Client: The target is bis(5'-nucleosyl)-tetraphosphatase [asymmetrical].

Its sequence is: MYDEISAGAVLYLIDENSEIMYLILNYNYGHWDFPKGNMELGETEIDTVFREVSEETGIVDLQIINGFRQQISYKYRKKSKLVNKAVIYYLAETKSKKVVLSFEHVNFEWQTFEKALQKLSFENSKRVLRMANEFLLTPESMKRSSVKS

The starting minibinder is: SRDLRLAKKLIAKAQKLLAQFDAIKDDPNKLDKQAKIIDDVIVTIKNLEKTIKSMKAKGEPTADLDRHLKTLKTRYKAAIKHHPALQAAVAAAS

Structure prediction before any mutation:
């Protein structure tokens, strides 16, 4: 079905002005995107999210927001072969603003929805951000995040 | 130590991969091979980082290895920085 599967997160924090700030990363002098990476053998999607966010940003205090899971897919050419790739995005809150980048990333920004939307390089990533922001502003998502277990 | 021997092997591997990349970096007909080599460089550098971290946790000296790691990262960044087709290929695979 898919040749490659990655998982990542729309990662946000609430800043001192009560604004939602999203983390975006600059990959290899080229594009801005969310933290993500290929799933490894034996990992769940959530396992991959924690590992990749930790590896790429140093952030480990993720709170996964229930009810948000978005899949994008696209095809790209590798060795003259068409690769069918899926990326699974979760929504996660952190209280950690400090970022320690992996060597693959040349910069990062914490940005408001509008600025992050403008800066993301791919339409699929922009669509995921819109869905994440709408989800966070919807009373049902807040009810789910605060549901007693 | 085993970690020191592994770290030296990983450095040599990354150097060889980057030399192989340099030999074909300007050939527009070898983009797939260029991208594969860069993927292997990334994995090799990540493994070197893990090995050095393990050595530091055990109190082993790593200064020479840290210098090599920095040089390898600089060479990797140079390979990618001015190569838009490679940047796009790596982005699609990431």
């Amino acid at each position: 079905m898919y040749d490659e599967i990655s998982a990542g997160a729309v990662l946000y924090l609430i800043d001192e002005n009560s604004e939602i700030m999203y983390l975006i990363l600059n990959y290899n002098y080229g594009h801005w995107d969310f933290p993500k990476g290929n799933m490894e053998l034996g990992e769940t999607e959530i396992d991959t999210v924690f590992r990749e966010v930790s590896e790429e940003t140093g952030i480990v205090d993720l709170q996964i927001i229930n009810g948000f899971r978005q899949q994008i897919s696209y095809k790209y050419r590798k060795k003259s072969k068409l690769v069918n790739k899926a990326v699974i995005y979760y929504l996660a809150e952190t209280k950690s603003k400090k970022v320690v980048l992996s060597f693959e990333h040349v910069n990062f920004e914490w940005q408001t929805f509008e600025k992050a939307l403008q800066k993301l390089s791919f339409e699929n990533s922009k669509r995921v951000l819109r869905m994440a922001n709408e989800f966070l502003l919807t009373p049902e998502s807040m009810k789910r995040s605060s549901v007693k277990s | 130590s085993r970690d020191l021997r592994l770290a030296k092997k990983l450095i040599a591997k990354a150097q060889k991969l980057l030399a192989q990349f340099d030999a074909i970096k300007d050939d527009p007909n070898k983009l797939d091979k260029q991208a594969k080599i860069i993927d292997d460089v990334i994995v090799t550098i990540k493994n070197l980082e893990k090995t050095i971290k393990s050595m530091k946790a055990k109190g082993e000296p790593t200064a020479d290895l840290d210098r090599h790691l920095k040089t390898l990262k600089t060479r990797y960044k140079a390979a990618i920085k001015h190569h838009p087709a490679l940047q796009a290929a790596v982005a699609a695979a990431s």

Consultant: All structures and binding outcomes discussed here are computed predictions, not measurements.

Client: What does Pro84Gln do to the binder?

Consultant: It is predicted to be deleterious, so the starting design remains our reference, the best so far. Pro84, in the binder's third helix, has no steady contact with the target, yet with glutamine there the binder cannot be placed with confidence. The contacts do not explain why.

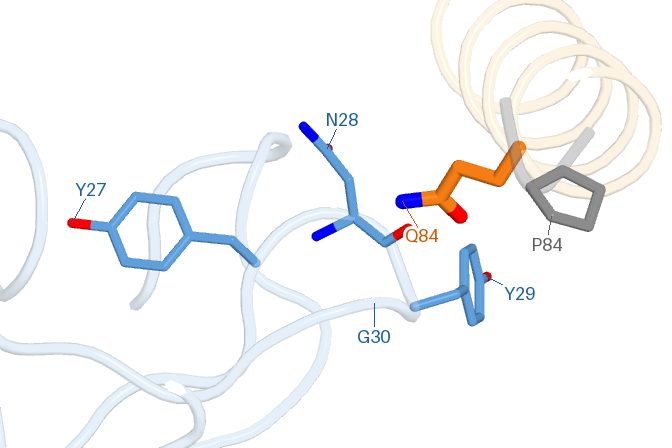
Pro84Gln laid onto the earlier pose, with the old side chain in gray, the new one in orange, and target Tyr27, Asn28, Tyr29 and Gly30 in blue. These views use one predicted model apiece and draw its polar contacts as dashes; only those that persist from model to model count as bonds in the text.

Client: What about Ile42Arg together with Lys73Ile?

Consultant: The pair is expected to enhance affinity, and this design becomes the reference. In the second helix, Arg42 lies against target Phe103 and Glu104 as isoleucine does, but adds a salt bridge to Glu104. In the third, Ile73 replaces lysine with a wholly nonpolar neighbor for Phe103.

Elsewhere, binder Lys36 reaches target Lys78, and binder Lys46 pairs with target Glu52 while nearing Arg51. Binder Tyr76 loses its hydrogen bond to target Asn28. Both edits make chemical sense, but their contributions cannot be separated.

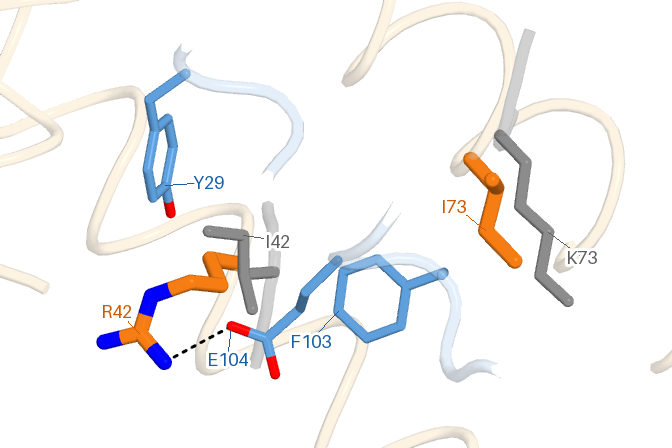
Ile42Arg and Lys73Ile with target Tyr29, Phe103 and Glu104.

Client: How do Lys36Met and Lys77Arg fare?

Consultant: Together they are predicted to be neutral, and the reference stays. Met36, in the second helix, rests against target Lys78 and Lys79 just as lysine does. In the third helix, position 77 trades contact with target Asn28 for a hydrogen bond to the Phe103 backbone. Binder Ala91 and Ser94 lose touch with target Tyr29, so gains and losses may cancel.

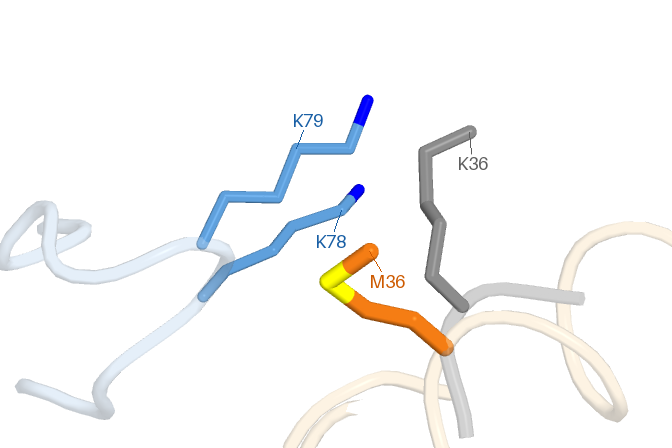
Lys36Met with target Lys78 and Lys79.

Client: And Ile45Leu?

Consultant: It scores about level with the reference and is not kept. Either isomer at this second-helix position sits against target Phe103, although binder Glu49 loses its contact with that ring. The site seems to tolerate a change in branching.

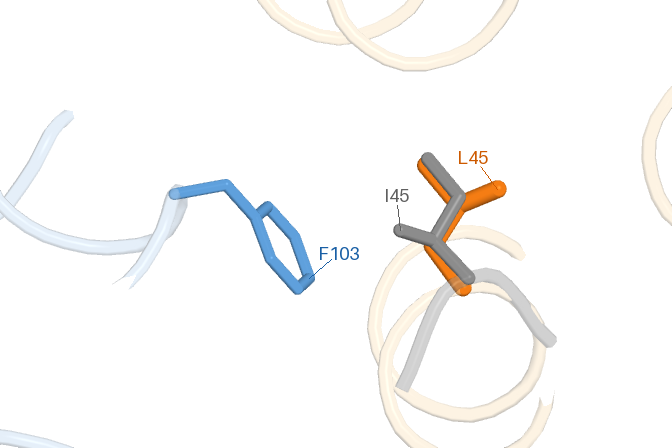
Ile45Leu beside target Phe103.

Client: What happens with Ile45Val?

Consultant: Affinity is expected to stay much the same, so Ile45 remains. The smaller valine still reaches target Phe103, and binder Glu49 again loses that contact. All three aliphatic side chains apparently cover the ring adequately.

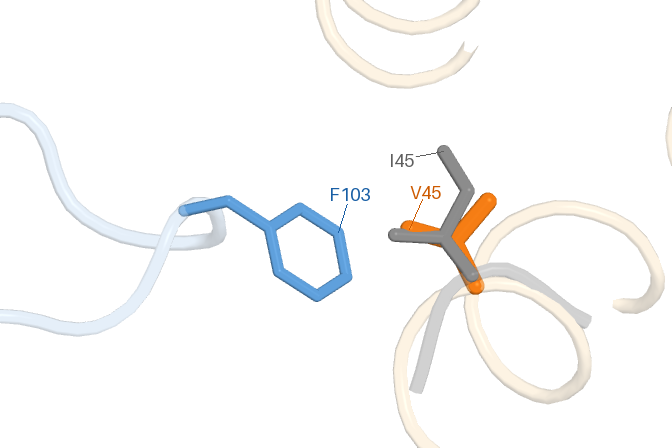
Ile45Val beside target Phe103.

Client: What is the prediction for Lys36Asp?

Consultant: It is expected to enhance affinity greatly, giving a new reference. Lys36 puts a positive side chain against target Lys78 and Lys79. Aspartate keeps contact with Lys79 and accepts a hydrogen bond from its backbone, while binder Asp40 gains a salt bridge to the same lysine. Since the design containing Met36 is predicted to be neutral, the benefit probably comes from these new interactions more than from simply removing a positive charge.

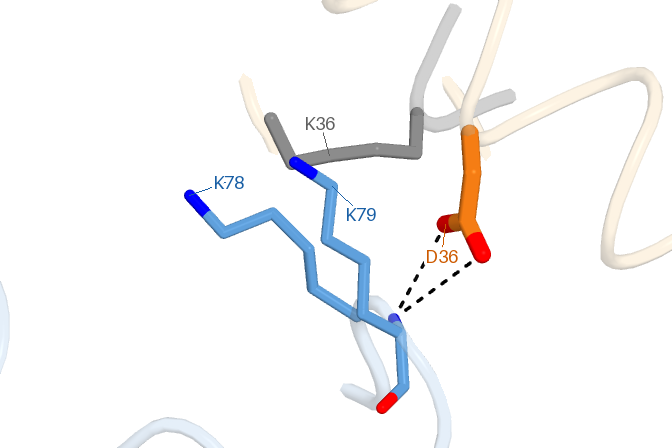
Lys36Asp with target Lys78 and Lys79.

Client: How does Glu49Val compare?

Consultant: It scores above the reference and is carried forward. Glu49, in the second helix, lies against target Phe103, whereas valine only grazes it, and binder Lys46 loses its salt bridge to target Glu104. The contacts alone do not explain the gain. Possibly it helps to remove a carboxylate from beside a hydrophobic ring and an acidic surface.

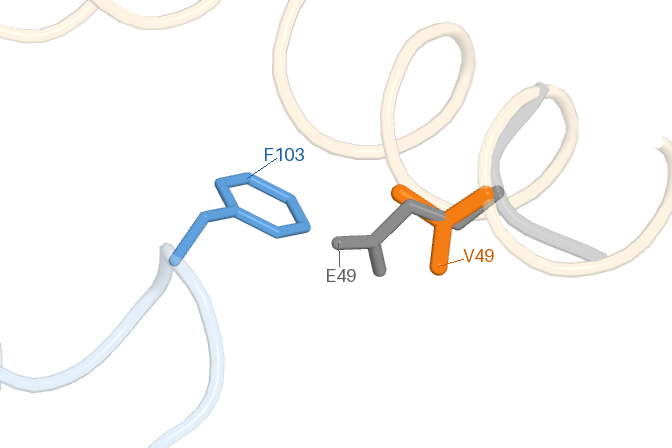
Glu49Val near target Phe103.

Client: What about Asp40Lys with Arg42Leu?

Consultant: This design is predicted to be strongly deleterious and is set aside. At position 40 in the second helix, a salt bridge to target Lys79 gives way to two positive charges close together. Leu42 still touches target Phe103 and Glu104 but cannot form arginine's salt bridge. Binder Asp36 also loses its hydrogen bond to the target backbone, and binder Lys46 switches from target Glu52 to Glu104. Breaking charge pairs is a likely cause, though neither edit is isolated.

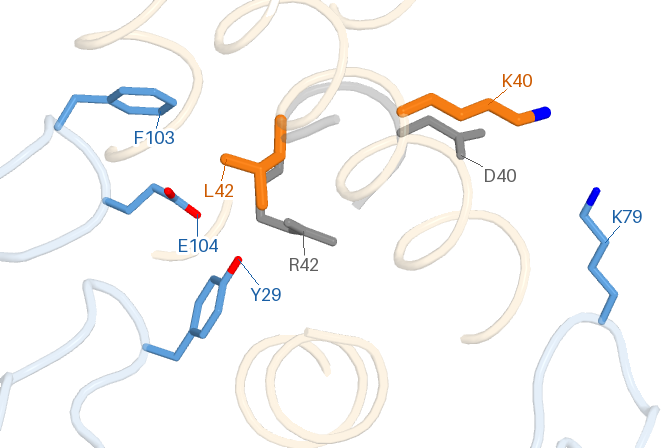
Asp40Lys and Arg42Leu with target Tyr29, Lys79, Phe103 and Glu104.

Client: What does Ala92Ile do?

Consultant: The edit is predicted to be neutral, leaving the reference unchanged. Near the end of the third helix, Ala92 touches target Tyr76 and makes backbone hydrogen bonds to target Tyr74 and Lys85. Isoleucine adds packing against Tyr74 but loses the bond to Lys85, which may be an even trade.

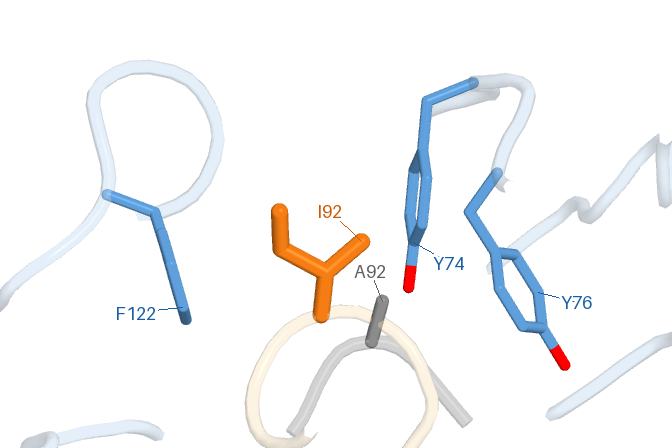
Ala92Ile with target Tyr74, Tyr76 and Phe122.

Client: And Lys46Asn?

Consultant: That is expected to reduce affinity, so lysine stays. From the second helix, Lys46 lies against target Phe103 and forms a salt bridge with Glu52, despite the nearby positive Arg51. The shorter, neutral asparagine keeps only the Phe103 contact. This suggests that the salt bridge is worth more than relief from the like charge.

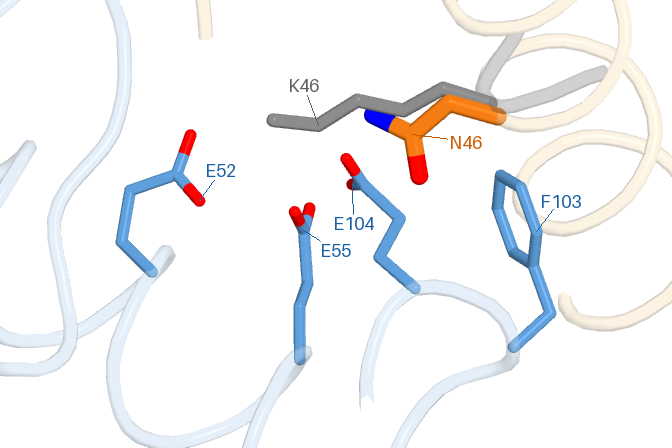
Lys46Asn with target Glu52, Glu55, Phe103 and Glu104.

Client: How does a design with Lys50Arg, Lys70Glu, Pro84Met and Gln87Arg fare?

Consultant: The combination is predicted to be beneficial, and all four edits enter the reference. In the second helix, Arg50 retains lysine's salt bridge to target Glu40 and its proximity to Arg51, while turning a simple contact with Glu55 into another salt bridge. In the third helix, Met84 settles against target Tyr29, where proline has no steady contact. Position 87 gives up its Tyr29 contact, and position 70 has no lasting partner on the target either way.

The pose also shifts: binder Tyr76 loses a hydrogen bond to target Tyr29, binder Val90 leaves that ring, and binder Ala92 loses its backbone bond to target Tyr74. Arg50 and Met84 are plausible contributors, but no single edit can take the credit.

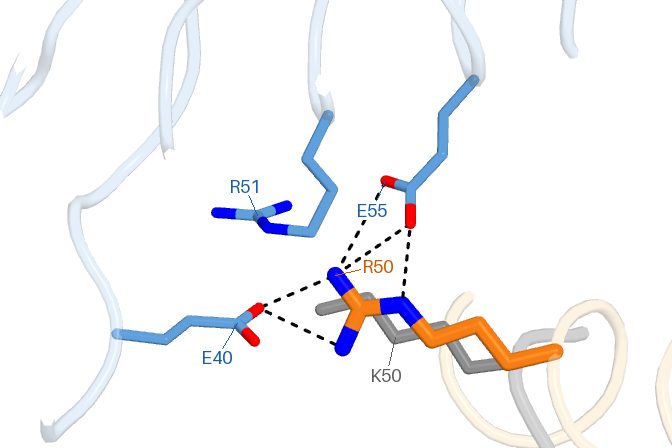
Lys50Arg with target Glu40, Arg51 and Glu55.

Client: What about Arg42Asn with Ile45Tyr?

Consultant: This design scores far below the reference, and neither edit is kept. Asn42 still touches target Phe103 but offers Glu104 a hydrogen bond in place of a salt bridge. Tyr45 contacts Phe103 as isoleucine does. Binder Lys46 gains a salt bridge to target Glu104 and loses one to Glu55. The missing charge, the bulkier ring or both could be responsible.

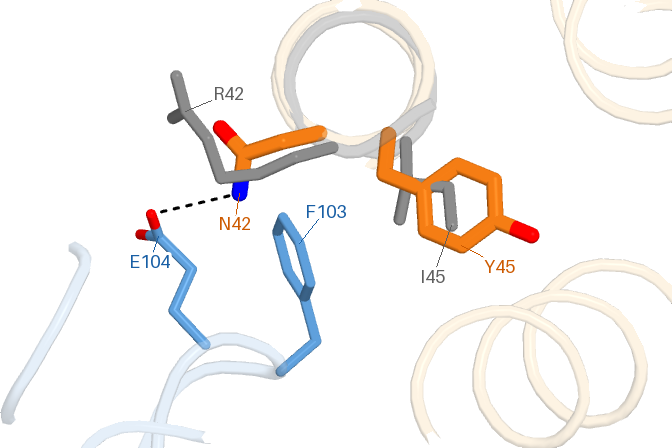
Arg42Asn and Ile45Tyr with target Phe103 and Glu104.

Client: What follows from Arg42Lys, Arg50Ala, Ile73Leu and Ile80Val?

Consultant: They are expected to reduce affinity sharply, so the reference holds. Lys42 keeps its charge and touches target Phe103 and Glu104, but the Glu104 salt bridge passes to binder Lys46. Ala50 loses the bridges to target Glu40 and Glu55. In the third helix, Leu73 still meets Phe103 and Val80 still meets target Asn28 and Tyr29, though binder Lys77 leaves Asn28. The lost salt bridges seem the likeliest cause, but the edits are not separated.

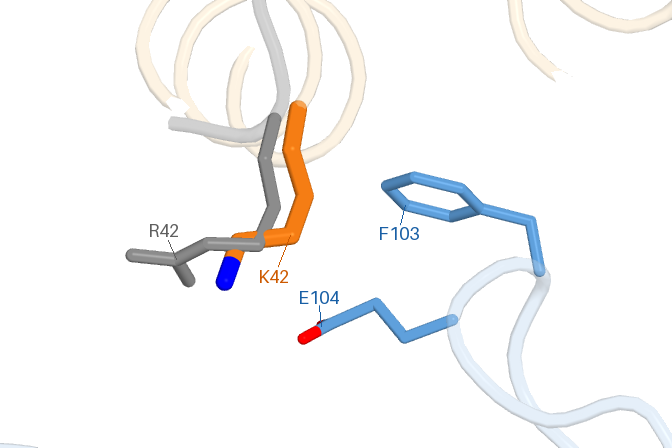
Arg42Lys with target Phe103 and Glu104.

Client: And Ile38Leu, Asp40Trp, Ile73Phe and Tyr76Leu together?

Consultant: They are predicted to be strongly deleterious and are not adopted. In the reference, Ile38 in the second helix brushes target Tyr29, Asp40 pairs with target Lys79, and binder Ile73 and Tyr76 both lie against target Phe103. The new design has no reliable placement, so its contacts are unknown. Losing a charge pair and reshaping the surface around Phe103 might both contribute.

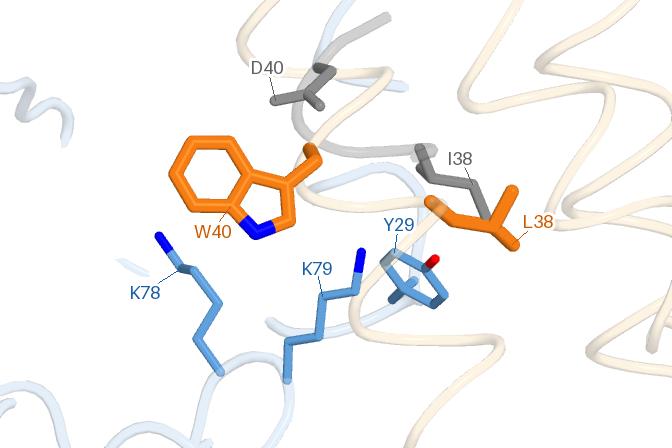
Asp40Trp and Ile38Leu with target Tyr29, Lys78 and Lys79.

Client: How about Lys46Asn, Lys77Ile, Ile80Val and Met84Leu?

Consultant: That design scores far below the reference, which stays in place. Asn46 keeps contact with target Phe103 but loses salt bridges to Glu52 and Glu55. Ile77 only skims target Asn28, which lysine rests against. Val80 preserves contact with target Asn28 and Tyr29, and Leu84 with Tyr29. Lys46Asn alone is predicted to be deleterious in an earlier reference, so it probably explains part of this drop.

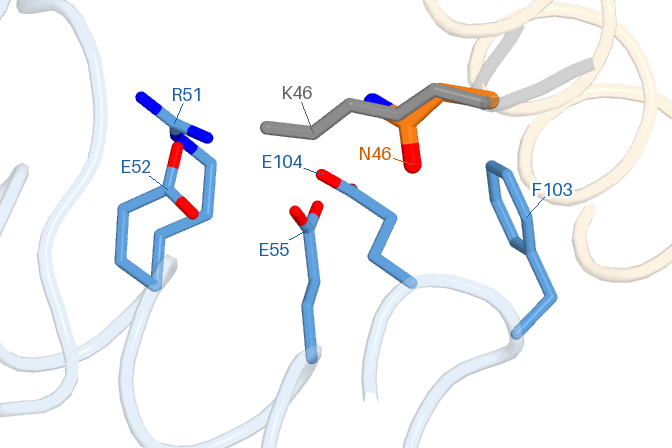
Lys46Asn with target Arg51, Glu52, Glu55, Phe103 and Glu104.

Client: What do Arg42Tyr and Arg50Lys do?

Consultant: The pair is expected to reduce affinity greatly, and both arginines stay. Tyr42 still lies against target Phe103 and Glu104, but a hydrogen bond replaces the salt bridge. Lys50 remains near target Arg51 and paired with Glu40, yet loses Glu55. Arginine's long reach and broad charged group may suit both sites, though the loss cannot be divided between them.

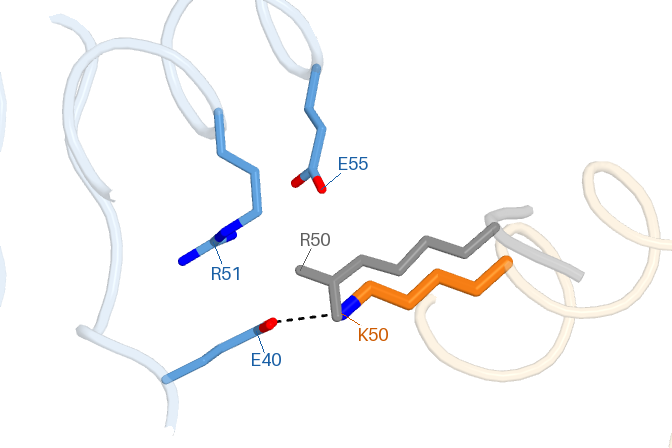
Arg50Lys with target Glu40, Arg51 and Glu55.

Client: What about Ile38Ala?

Consultant: It is predicted to be neutral and is not carried forward. Both side chains make only glancing contact with target Tyr29, so the larger one probably adds little to the interface.

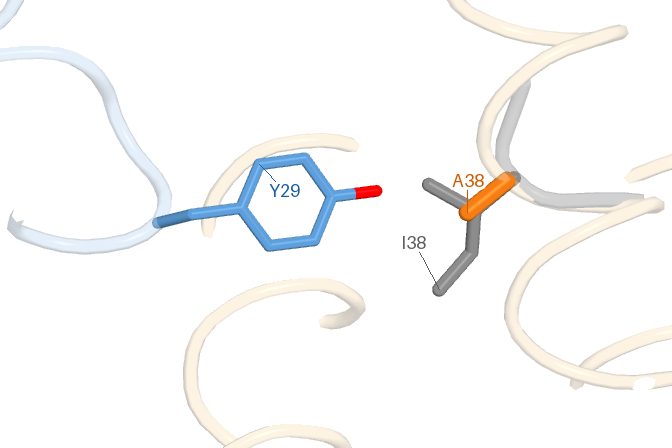
Ile38Ala near target Tyr29.

Client: Which design ranks best overall?

Consultant: The one carrying Lys36Asp, Ile42Arg, Glu49Val, Lys50Arg, Lys70Glu, Lys73Ile, Pro84Met and Gln87Arg. It scores far above the start, and its interface is predicted with confidence.

Its sequence is: SRDLRLAKKLIAKAQKLLAQFDAIKDDPNKLDKQADIIDDVRVTIKNLVRTIKSMKAKGEPTADLDRHLETLITRYKAAIKHHMALRAAVAAAS

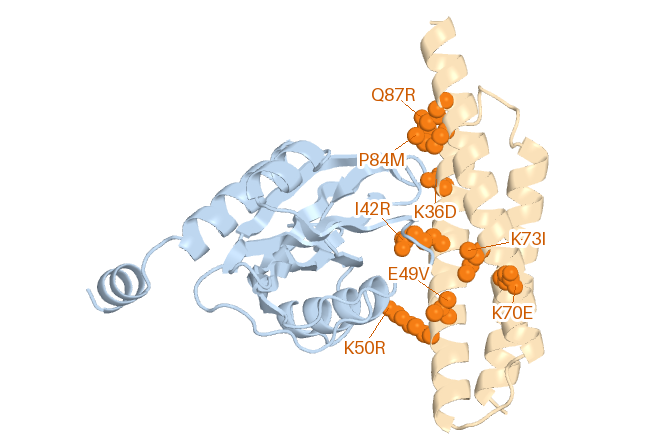
The whole final complex, with the target in pale blue, the binder in pale orange and side chains that differ from the start as orange spheres.

Client: So what does this target want from a binder?

Consultant: The predictions favor a largely nonpolar surround for target Phe103, formed by binder Ile45, Val49, Ile73 and Tyr76 along with the long side chains of Arg42 and Lys46. Position 45 accepts isoleucine, leucine or valine, and position 49 prefers valine to glutamate. Nearby, binder Lys77, Ile80 and Met84 cover the target's Asn28 and Tyr29 loop.

Around that center, they favor matched charges. Binder aspartates at 36 and 40 face target Lys79, with Lys36Asp the largest predicted gain from a single edit. Binder Arg42 pairs with target Glu104, Lys46 with target Glu52 and Glu55, and Arg50 with target Glu40 and Glu55.

They disfavor lysine at 36, asparagine at 46 and glutamine at 84. Every design that replaces Asp40, Arg42 or Arg50 also scores far below its reference, though always with other edits present, so those side chains are best kept. Trimming position 38 to alanine or enlarging position 92 to isoleucine is expected to make little difference.